Q: How does a small protein grip a surface that combines a strand's backbone hydrogen-bonding groups, a helix rich in tyrosine and aliphatic side chains, and a charged rim? That is the problem at this site on 4a-hydroxytetrahydrobiopterin dehydratase from unclassified Chloroflexota.

The target sequence is: MQENKNNIINLRNFVDTYLDWKVISPVDQKFLPFHEQLIREYEFSSDKHTYEFAYAVLVLAEKHNHHPTLIAEWHKVTLVWSTHSQKTITELDIEMAKLSDEIYQKIINREF

The starting minibinder, 68 residues long, is: MQIRLRLGPFRVSLEELRALMRLFLRIVRRAVREVEESGDPDASVSSSIRIERRGSGYRVFMELEVED

Modelled complex:
């Protein structure tokens, strides 16, 4: 079966299309397999937009029962998607990243 | 499950505080349940909430960390 090869191709296509997303791995590789993760930073013009984004992403996470690392600072959110049980990036992580970008676009395009 | 949430500090209204609190606590309850169901003695859950009344609004900080 070519499932792992297809996942690698899908991830490569994603990061080649969605240029703000990066793949990162743990720096310390001495003992453990890599935990590849998708990471993006989002910038906002206000606390209100930052709050709205963080809230909406957590609602999304609850809906899919798949939760990110999310660090929301004053005007910035750092968002990380990975699948801990499989210790890798899955197609669900790619889907969550795409949906997170859609949430962001809706917020910044409304410009209260 | 591995979750790391750090929300804030945010300046929010009372209505926003209520909404965020409901959502955050739901996530915390789910995290506690999953850690208990895992049976892993090394799994951990820690959380904190700080709320400060500031003028007509609130400054809030909420943090959750789960290692499983």
């Amino acid at each position: 079966m070519q499932e792992n090869k297809n996942n690698i191709i899908n991830l490569r296509n994603f990061v080649d299309t969605y240029l703000d997303w990066k793949v990162i791995s743990p720096v310390d590789q001495k003992f453990l397999p890599f935990h590849e993760q998708l990471i993006r930073e989002y910038e906002f013009s206000s606390d209100k937009h930052t709050y709205e984004f963080a809230y909406a992403v957590l609602v999304l996470a609850e809906k899919h029962n798949h939760h990110p690392t999310l660090i929301a600072e004053w005007h910035k959110v750092t968002l990380v998607w990975s699948t801990h049980s499989q210790k890798t990036i899955t197609e669900l992580d790619i889907e969550m990243a795409k949906l997170s970008d859609e949430i962001y676009q809706k917020i910044i395009n409304r410009e209260f | 499950m591995q979750i790391r949430l750090r929300l804030g500090p945010f300046r929010v209204s009372l209505e926003e505080l209520r909404a965020l609190m409901r959502l955050f606590l739901r996530i915390v309850r789910r995290a506690v349940r999953e850690v208990e169901e895992s049976g892993d003695p090394d799994a951990s859950v820690s959380s904190s909430i700080r709320i400060e009344r500031r003028g007509s609004g609130y400054r809030v900080f909420m943090e959750l960390e789960v290692e499983d």

A: The binder's first strand pairs with the target's backbone at L70 and A72. Its first helix lies against target Y51, Y55 and L58, with salt bridges to K48 and E62. All structures and binding outcomes here are computed predictions, not measurements.

Q: Binder F10, in the second strand, rests against target T50 and Y51. Is F10Y a change I'd regret ordering?

A: Probably; predicted binding gets worse. The tyrosine keeps those neighbours and adds target D47 and A72, while binder L7 loses touch with target L58. The extra hydroxyl may be awkward to accommodate here, disturbing the packing nearby.

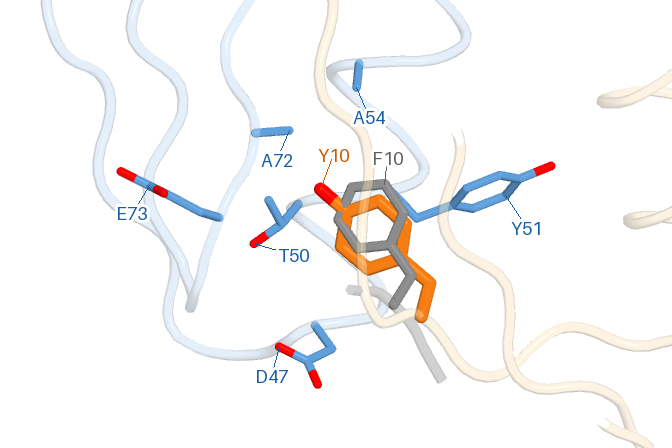
F10Y is shown among target D47, T50, Y51, A72 and E73, with the old side chain gray, the new one orange and target residues blue. The close-ups each come from a single predicted structure, whose polar contacts are dashed; the description keeps to bonds found in a majority of the models.

Q: Binder M1 grazes target H67 and H84, and L7, in the first strand, meets target L58. How does a design with M1Q and L7I compare with the incumbent, the best design so far?

A: It is predicted to bind about as well, so the starting design stays. Q1 settles against target H84, I7 only brushes target L58, L70 and A72, and binder F10 picks up target D47. The changes could each be minor or could offset each other.

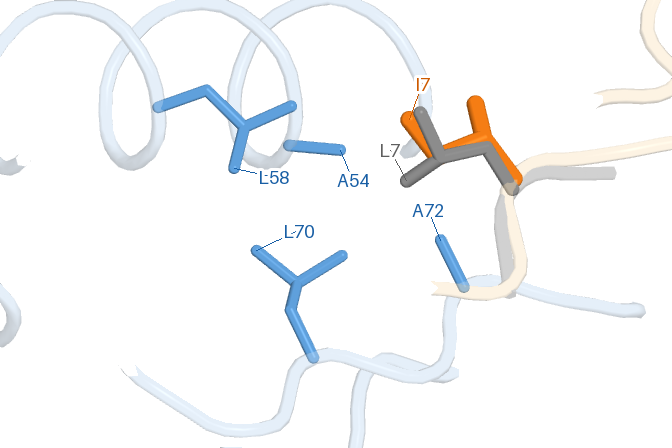
L7I is shown with target A54, L58, L70 and A72.

Q: Binder E16, in the first helix, forms a salt bridge with target K48 and both touches and hydrogen-bonds to Y51. I would like to know how E16Y compares in affinity.

A: It closely matches the incumbent in the predictions and is not kept. Y16 lies against target Y51, E52 and Y55, giving up the polar links. Binder F10 gains target D47, and binder L20 loses target Y51. Broader packing plausibly makes up for what is lost.

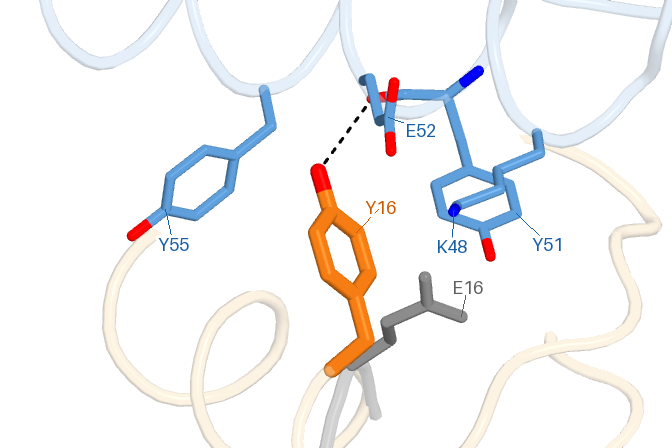
E16Y is shown with target K48, Y51, E52 and Y55.

Q: Binder R11, in the second strand, only skims target D47. Does R11V compromise recognition?

A: No, modelled recognition is essentially unaffected, and the incumbent stays. The valine makes no lasting contact with the target, which suggests that the arginine's charge contributes little here.

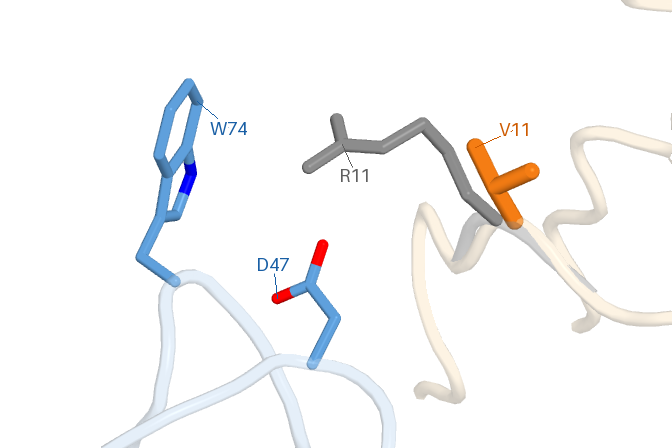
R11V is shown with target D47 and W74.

Q: Binder Q2, in the first strand, touches target H84, and L20, in the first helix, touches target Y51. Would I regret ordering Q2N with L20F?

A: No, predicted binding improves, and this design becomes the incumbent. N2 stays against target H84 and adds a hydrogen bond to it, while F20 spans target Y51 and Y55. Binder F10 gains target D47 and E73, and binder E16 exchanges its backbone hydrogen bond to target Y51 for a side-chain one. The shorter amide may align better with the histidine, and the ring may fill space beside the tyrosines, but neither change can be credited alone.

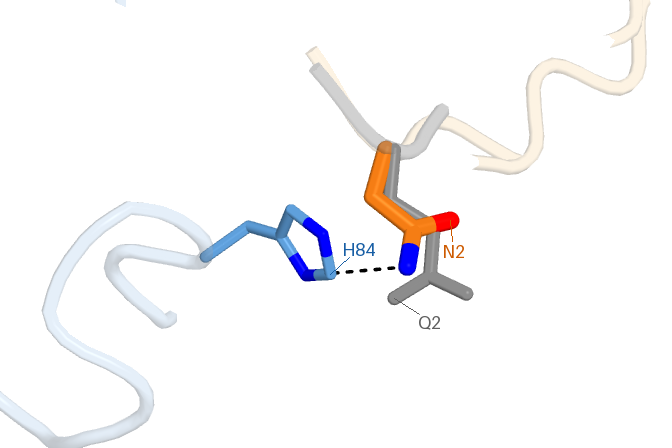
Q2N is shown with target H84.

Q: Binder I3, in the first strand, leans on target H67. Describe how I3Y binds compared with the new incumbent.

A: It is predicted to bind more tightly, so Y3 is carried forward with N2 and F20. The tyrosine still meets H67. Binder R4, L23 and R30 gain packing against target I71, V59 and N65 respectively, while R4 stops packing against target T69 and binder D68 loses its hydrogen bond to target H84. A flat ring may suit the histidine better and subtly reseat the binder.

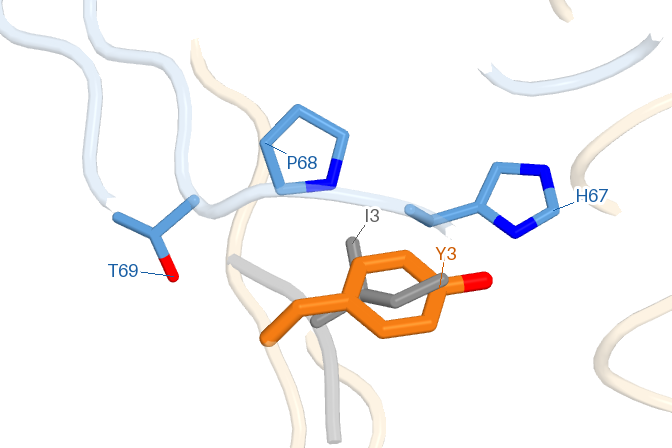
I3Y is shown with target H67, P68 and T69.

Q: Binder R4 makes backbone hydrogen bonds with target T69 and L70 and lies across I71. Where does R4T stand in affinity?

A: Its computed affinity is close to the incumbent's, and R4 stays. Threonine keeps the hydrogen bonds but no longer reaches I71. The backbone pairing seems to matter more here than the long side chain.

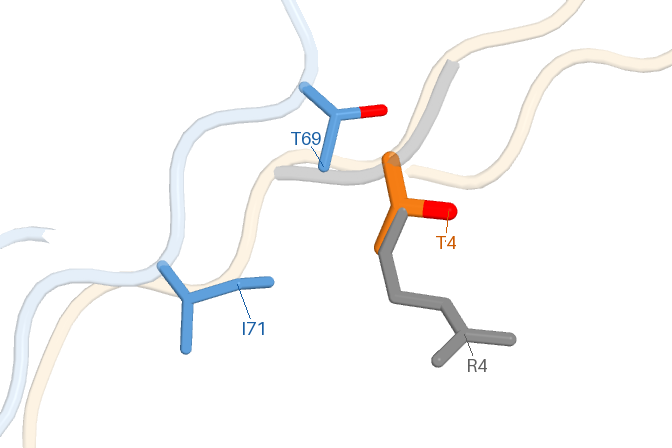
R4T is shown with target T69 and I71.

Q: Binder L7 still sits against target L58. Does L7I on its own compromise recognition?

A: No, predicted recognition is about the same, and L7 stays. I7 makes only glancing contact with target L58, L70 and A72, while binder F20 gains target A54. Close contact between this position and L58 appears dispensable, perhaps because neighbouring residues adjust.

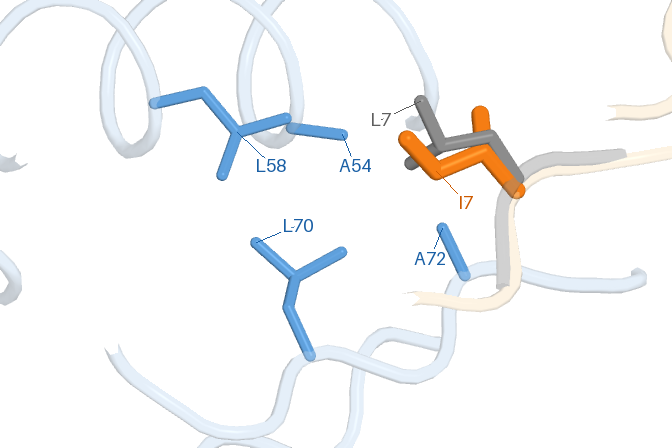
L7I is shown beside target A54, L58, L70 and A72.

Q: Binder L5, in the first strand, also touches target L58, whereas E67, in the fourth, has no stable target partner. Is L5V with E67R an order I'd regret?

A: Probably; binding is predicted to worsen. The binder takes a different pose, in which neither V5 nor R67 holds on to the target. Shortening a hydrophobic contact or reversing a charge could be responsible, and this design cannot separate them.

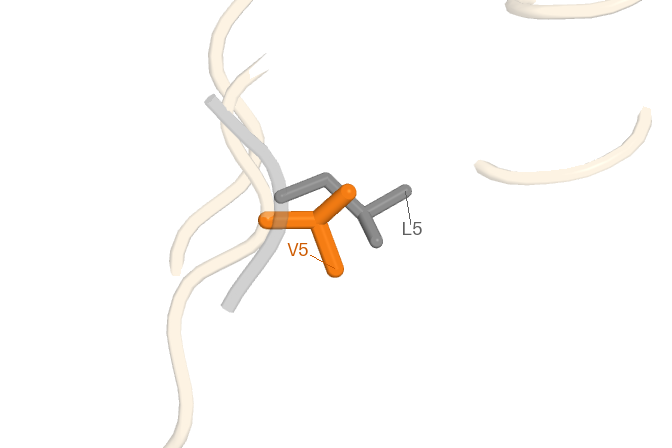
L5V is shown with the old binder laid onto the new pose and no target residue close enough to draw.

Q: Binder Y3 rests on target H67, and G8, in the loop after the first strand, bonds backbone to backbone with target A72. How does Y3K with G8V bind relative to the incumbent?

A: Far more weakly, by prediction. The pose changes, and neither new residue keeps a steady target contact. Lysine removes the ring against H67, and valine may disfavor a backbone shape that glycine allows, though their shares of the loss are unknown.

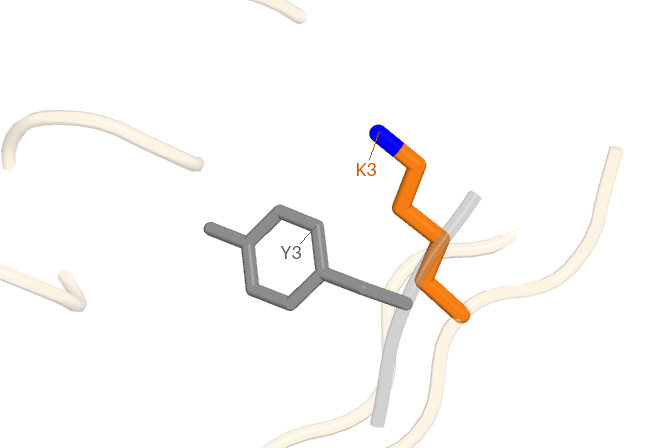
Y3K is shown with the old binder overlaid on the new pose and no target residue near enough to draw.

Q: Binder E67 has no regular contact with the target. How does E67R alone compare in affinity?

A: It falls short of the incumbent in the predictions. R67 finds no target partner either, yet the binder sits differently. The contacts do not explain this result.

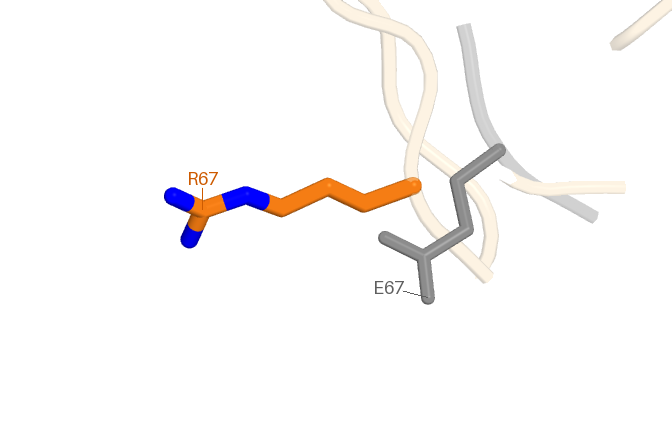
E67R is shown with the old binder superposed on the new pose and no target residue within drawing range.

Q: Binder F10 now nestles among target D47, T50, Y51, A72 and E73, while binder E67 remains unengaged. Does F10L with E67R compromise recognition?

A: Yes, modelled recognition suffers. L10 retains only D47 and T50, and R67 has no steady partner. Binder R11 gains packing and a backbone hydrogen bond with target D47, and binder E16 returns to a backbone hydrogen bond with target Y51. Leucine may fill the space less well than a ring, but E67R is unfavorable by itself, so F10L cannot be assigned the blame.

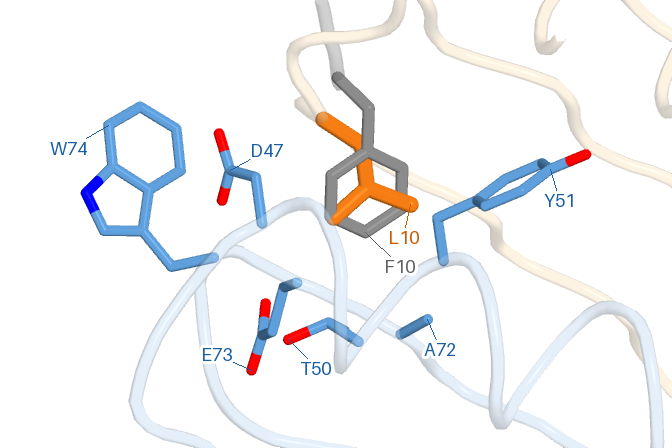
F10L is shown with target D47, T50, Y51, A72, E73 and W74.

Q: Binder L7 contacts target L58, and A19, in the first helix, contacts target Y55. Would I regret L7G with A19E?

A: Probably; expected binding is worse. The binder shifts to another pose, with neither G7 nor E19 engaging the target. Glycine removes hydrophobic bulk that isoleucine preserves and may loosen the strand, while glutamate brings a charge where a methyl group meets a ring. Either could account for the loss.

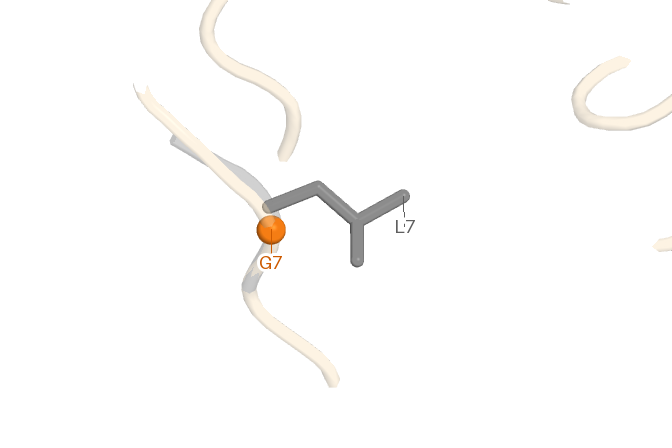
L7G is shown with the old binder laid onto the new pose and no target residue near enough to appear.

Q: Returning to binder L5 and its contact with target L58, describe how L5V binds without a second change.

A: It is predicted to bind more weakly than the incumbent. V5 has no stable target contact, and the pose differs. Valine generally suits strands, so the likelier problem is that it lacks leucine's reach toward the target helix.

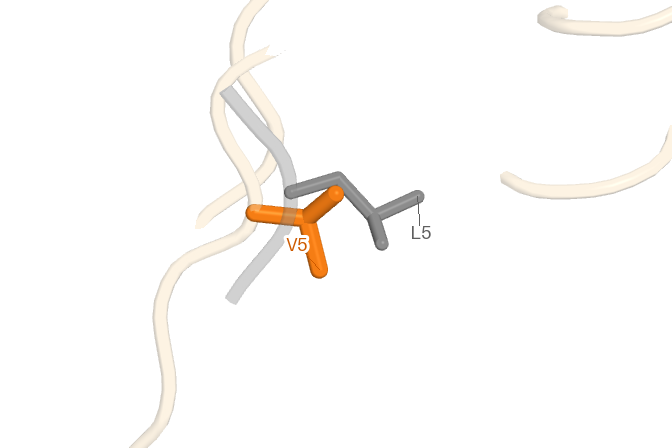
L5V is shown with the old binder overlaid on the new pose and no target residue close enough to appear.

Q: Binder M1, at the chain's tip, has no persistent target contact in the incumbent. I would like to know how M1E compares in affinity.

A: The two are closely matched in the predictions, so M1 stays. E1 lies against target T83 and H84 and hydrogen-bonds to the backbone of H84 and S85, as well as to the S85 side chain. Such bonds at a mobile terminus may barely repay the cost of displacing water and ordering the chain.

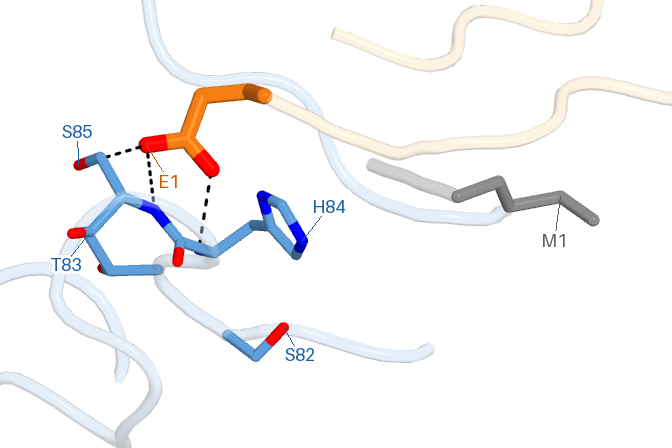
M1E is shown with target S82, T83, H84 and S85, with the old binder laid onto the new pose.

Q: Binder R4 has backbone hydrogen bonds with target T69 and L70 and touches I71. Binder E16 pairs with target K48 and bonds to and touches Y51, but lies near the like-charged E52. Does R4T with E16D compromise recognition?

A: No, predicted recognition barely changes, and the incumbent stays. T4 keeps the backbone bonds and loses I71. D16 preserves the links to K48 and Y51 without the close approach to E52. The shorter side chains seem to retain what matters, and any relief of repulsion brings no evident net gain.

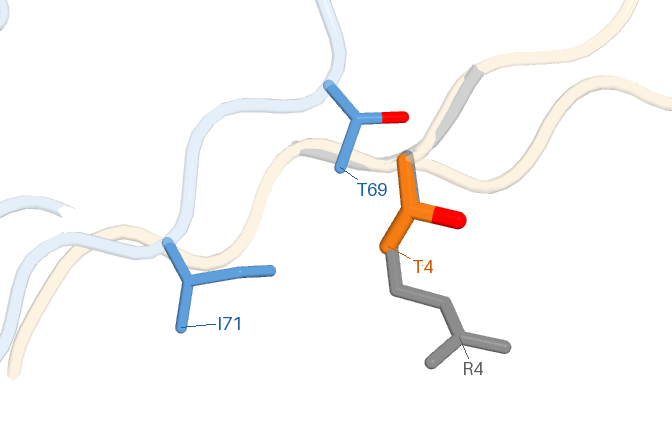
R4T is shown beside target T69 and I71.

Q: Which design comes out best overall?

A: The one carrying Q2N, I3Y and L20F. It is predicted to bind better than the start, and its interface is modelled with confidence.

Its sequence is: MNYRLRLGPFRVSLEELRAFMRLFLRIVRRAVREVEESGDPDASVSSSIRIERRGSGYRVFMELEVED

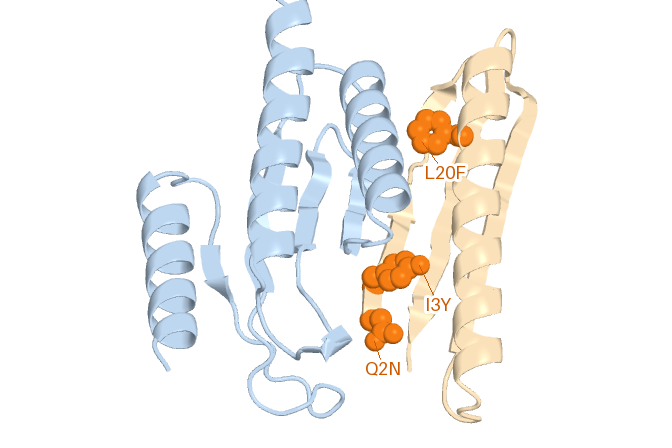
The whole final complex is shown with the target pale blue, the binder pale orange and the side chains that differ from the start as orange spheres.

Q: What does this target want from a binder?

A: The predictions favor a strand that pairs with target L70 and A72 through the backbone of binder positions 4, 6 and 8, with leucine at 5 reaching target L58. They favor tyrosine at 3 against target H67, and phenylalanine over tyrosine at 10. Asparagine at 2, bonding to target H84, and phenylalanine at 20, against target Y51 and Y55, are favored as a pair. Binder A19, L23 and I27 continue the hydrophobic face, and R26 and R30 meet target E62, although of these only A19 is varied.

Binder positions 1, 4, 11 and 16 tolerate the alternatives tried, as 7 tolerates isoleucine, without predicted gain. The predictions argue against shortening L5 to valine, adding a hydroxyl to F10, or switching E67 to arginine even though it makes no steady target contact. They also disfavor L7G with A19E and, most strongly, Y3K with G8V.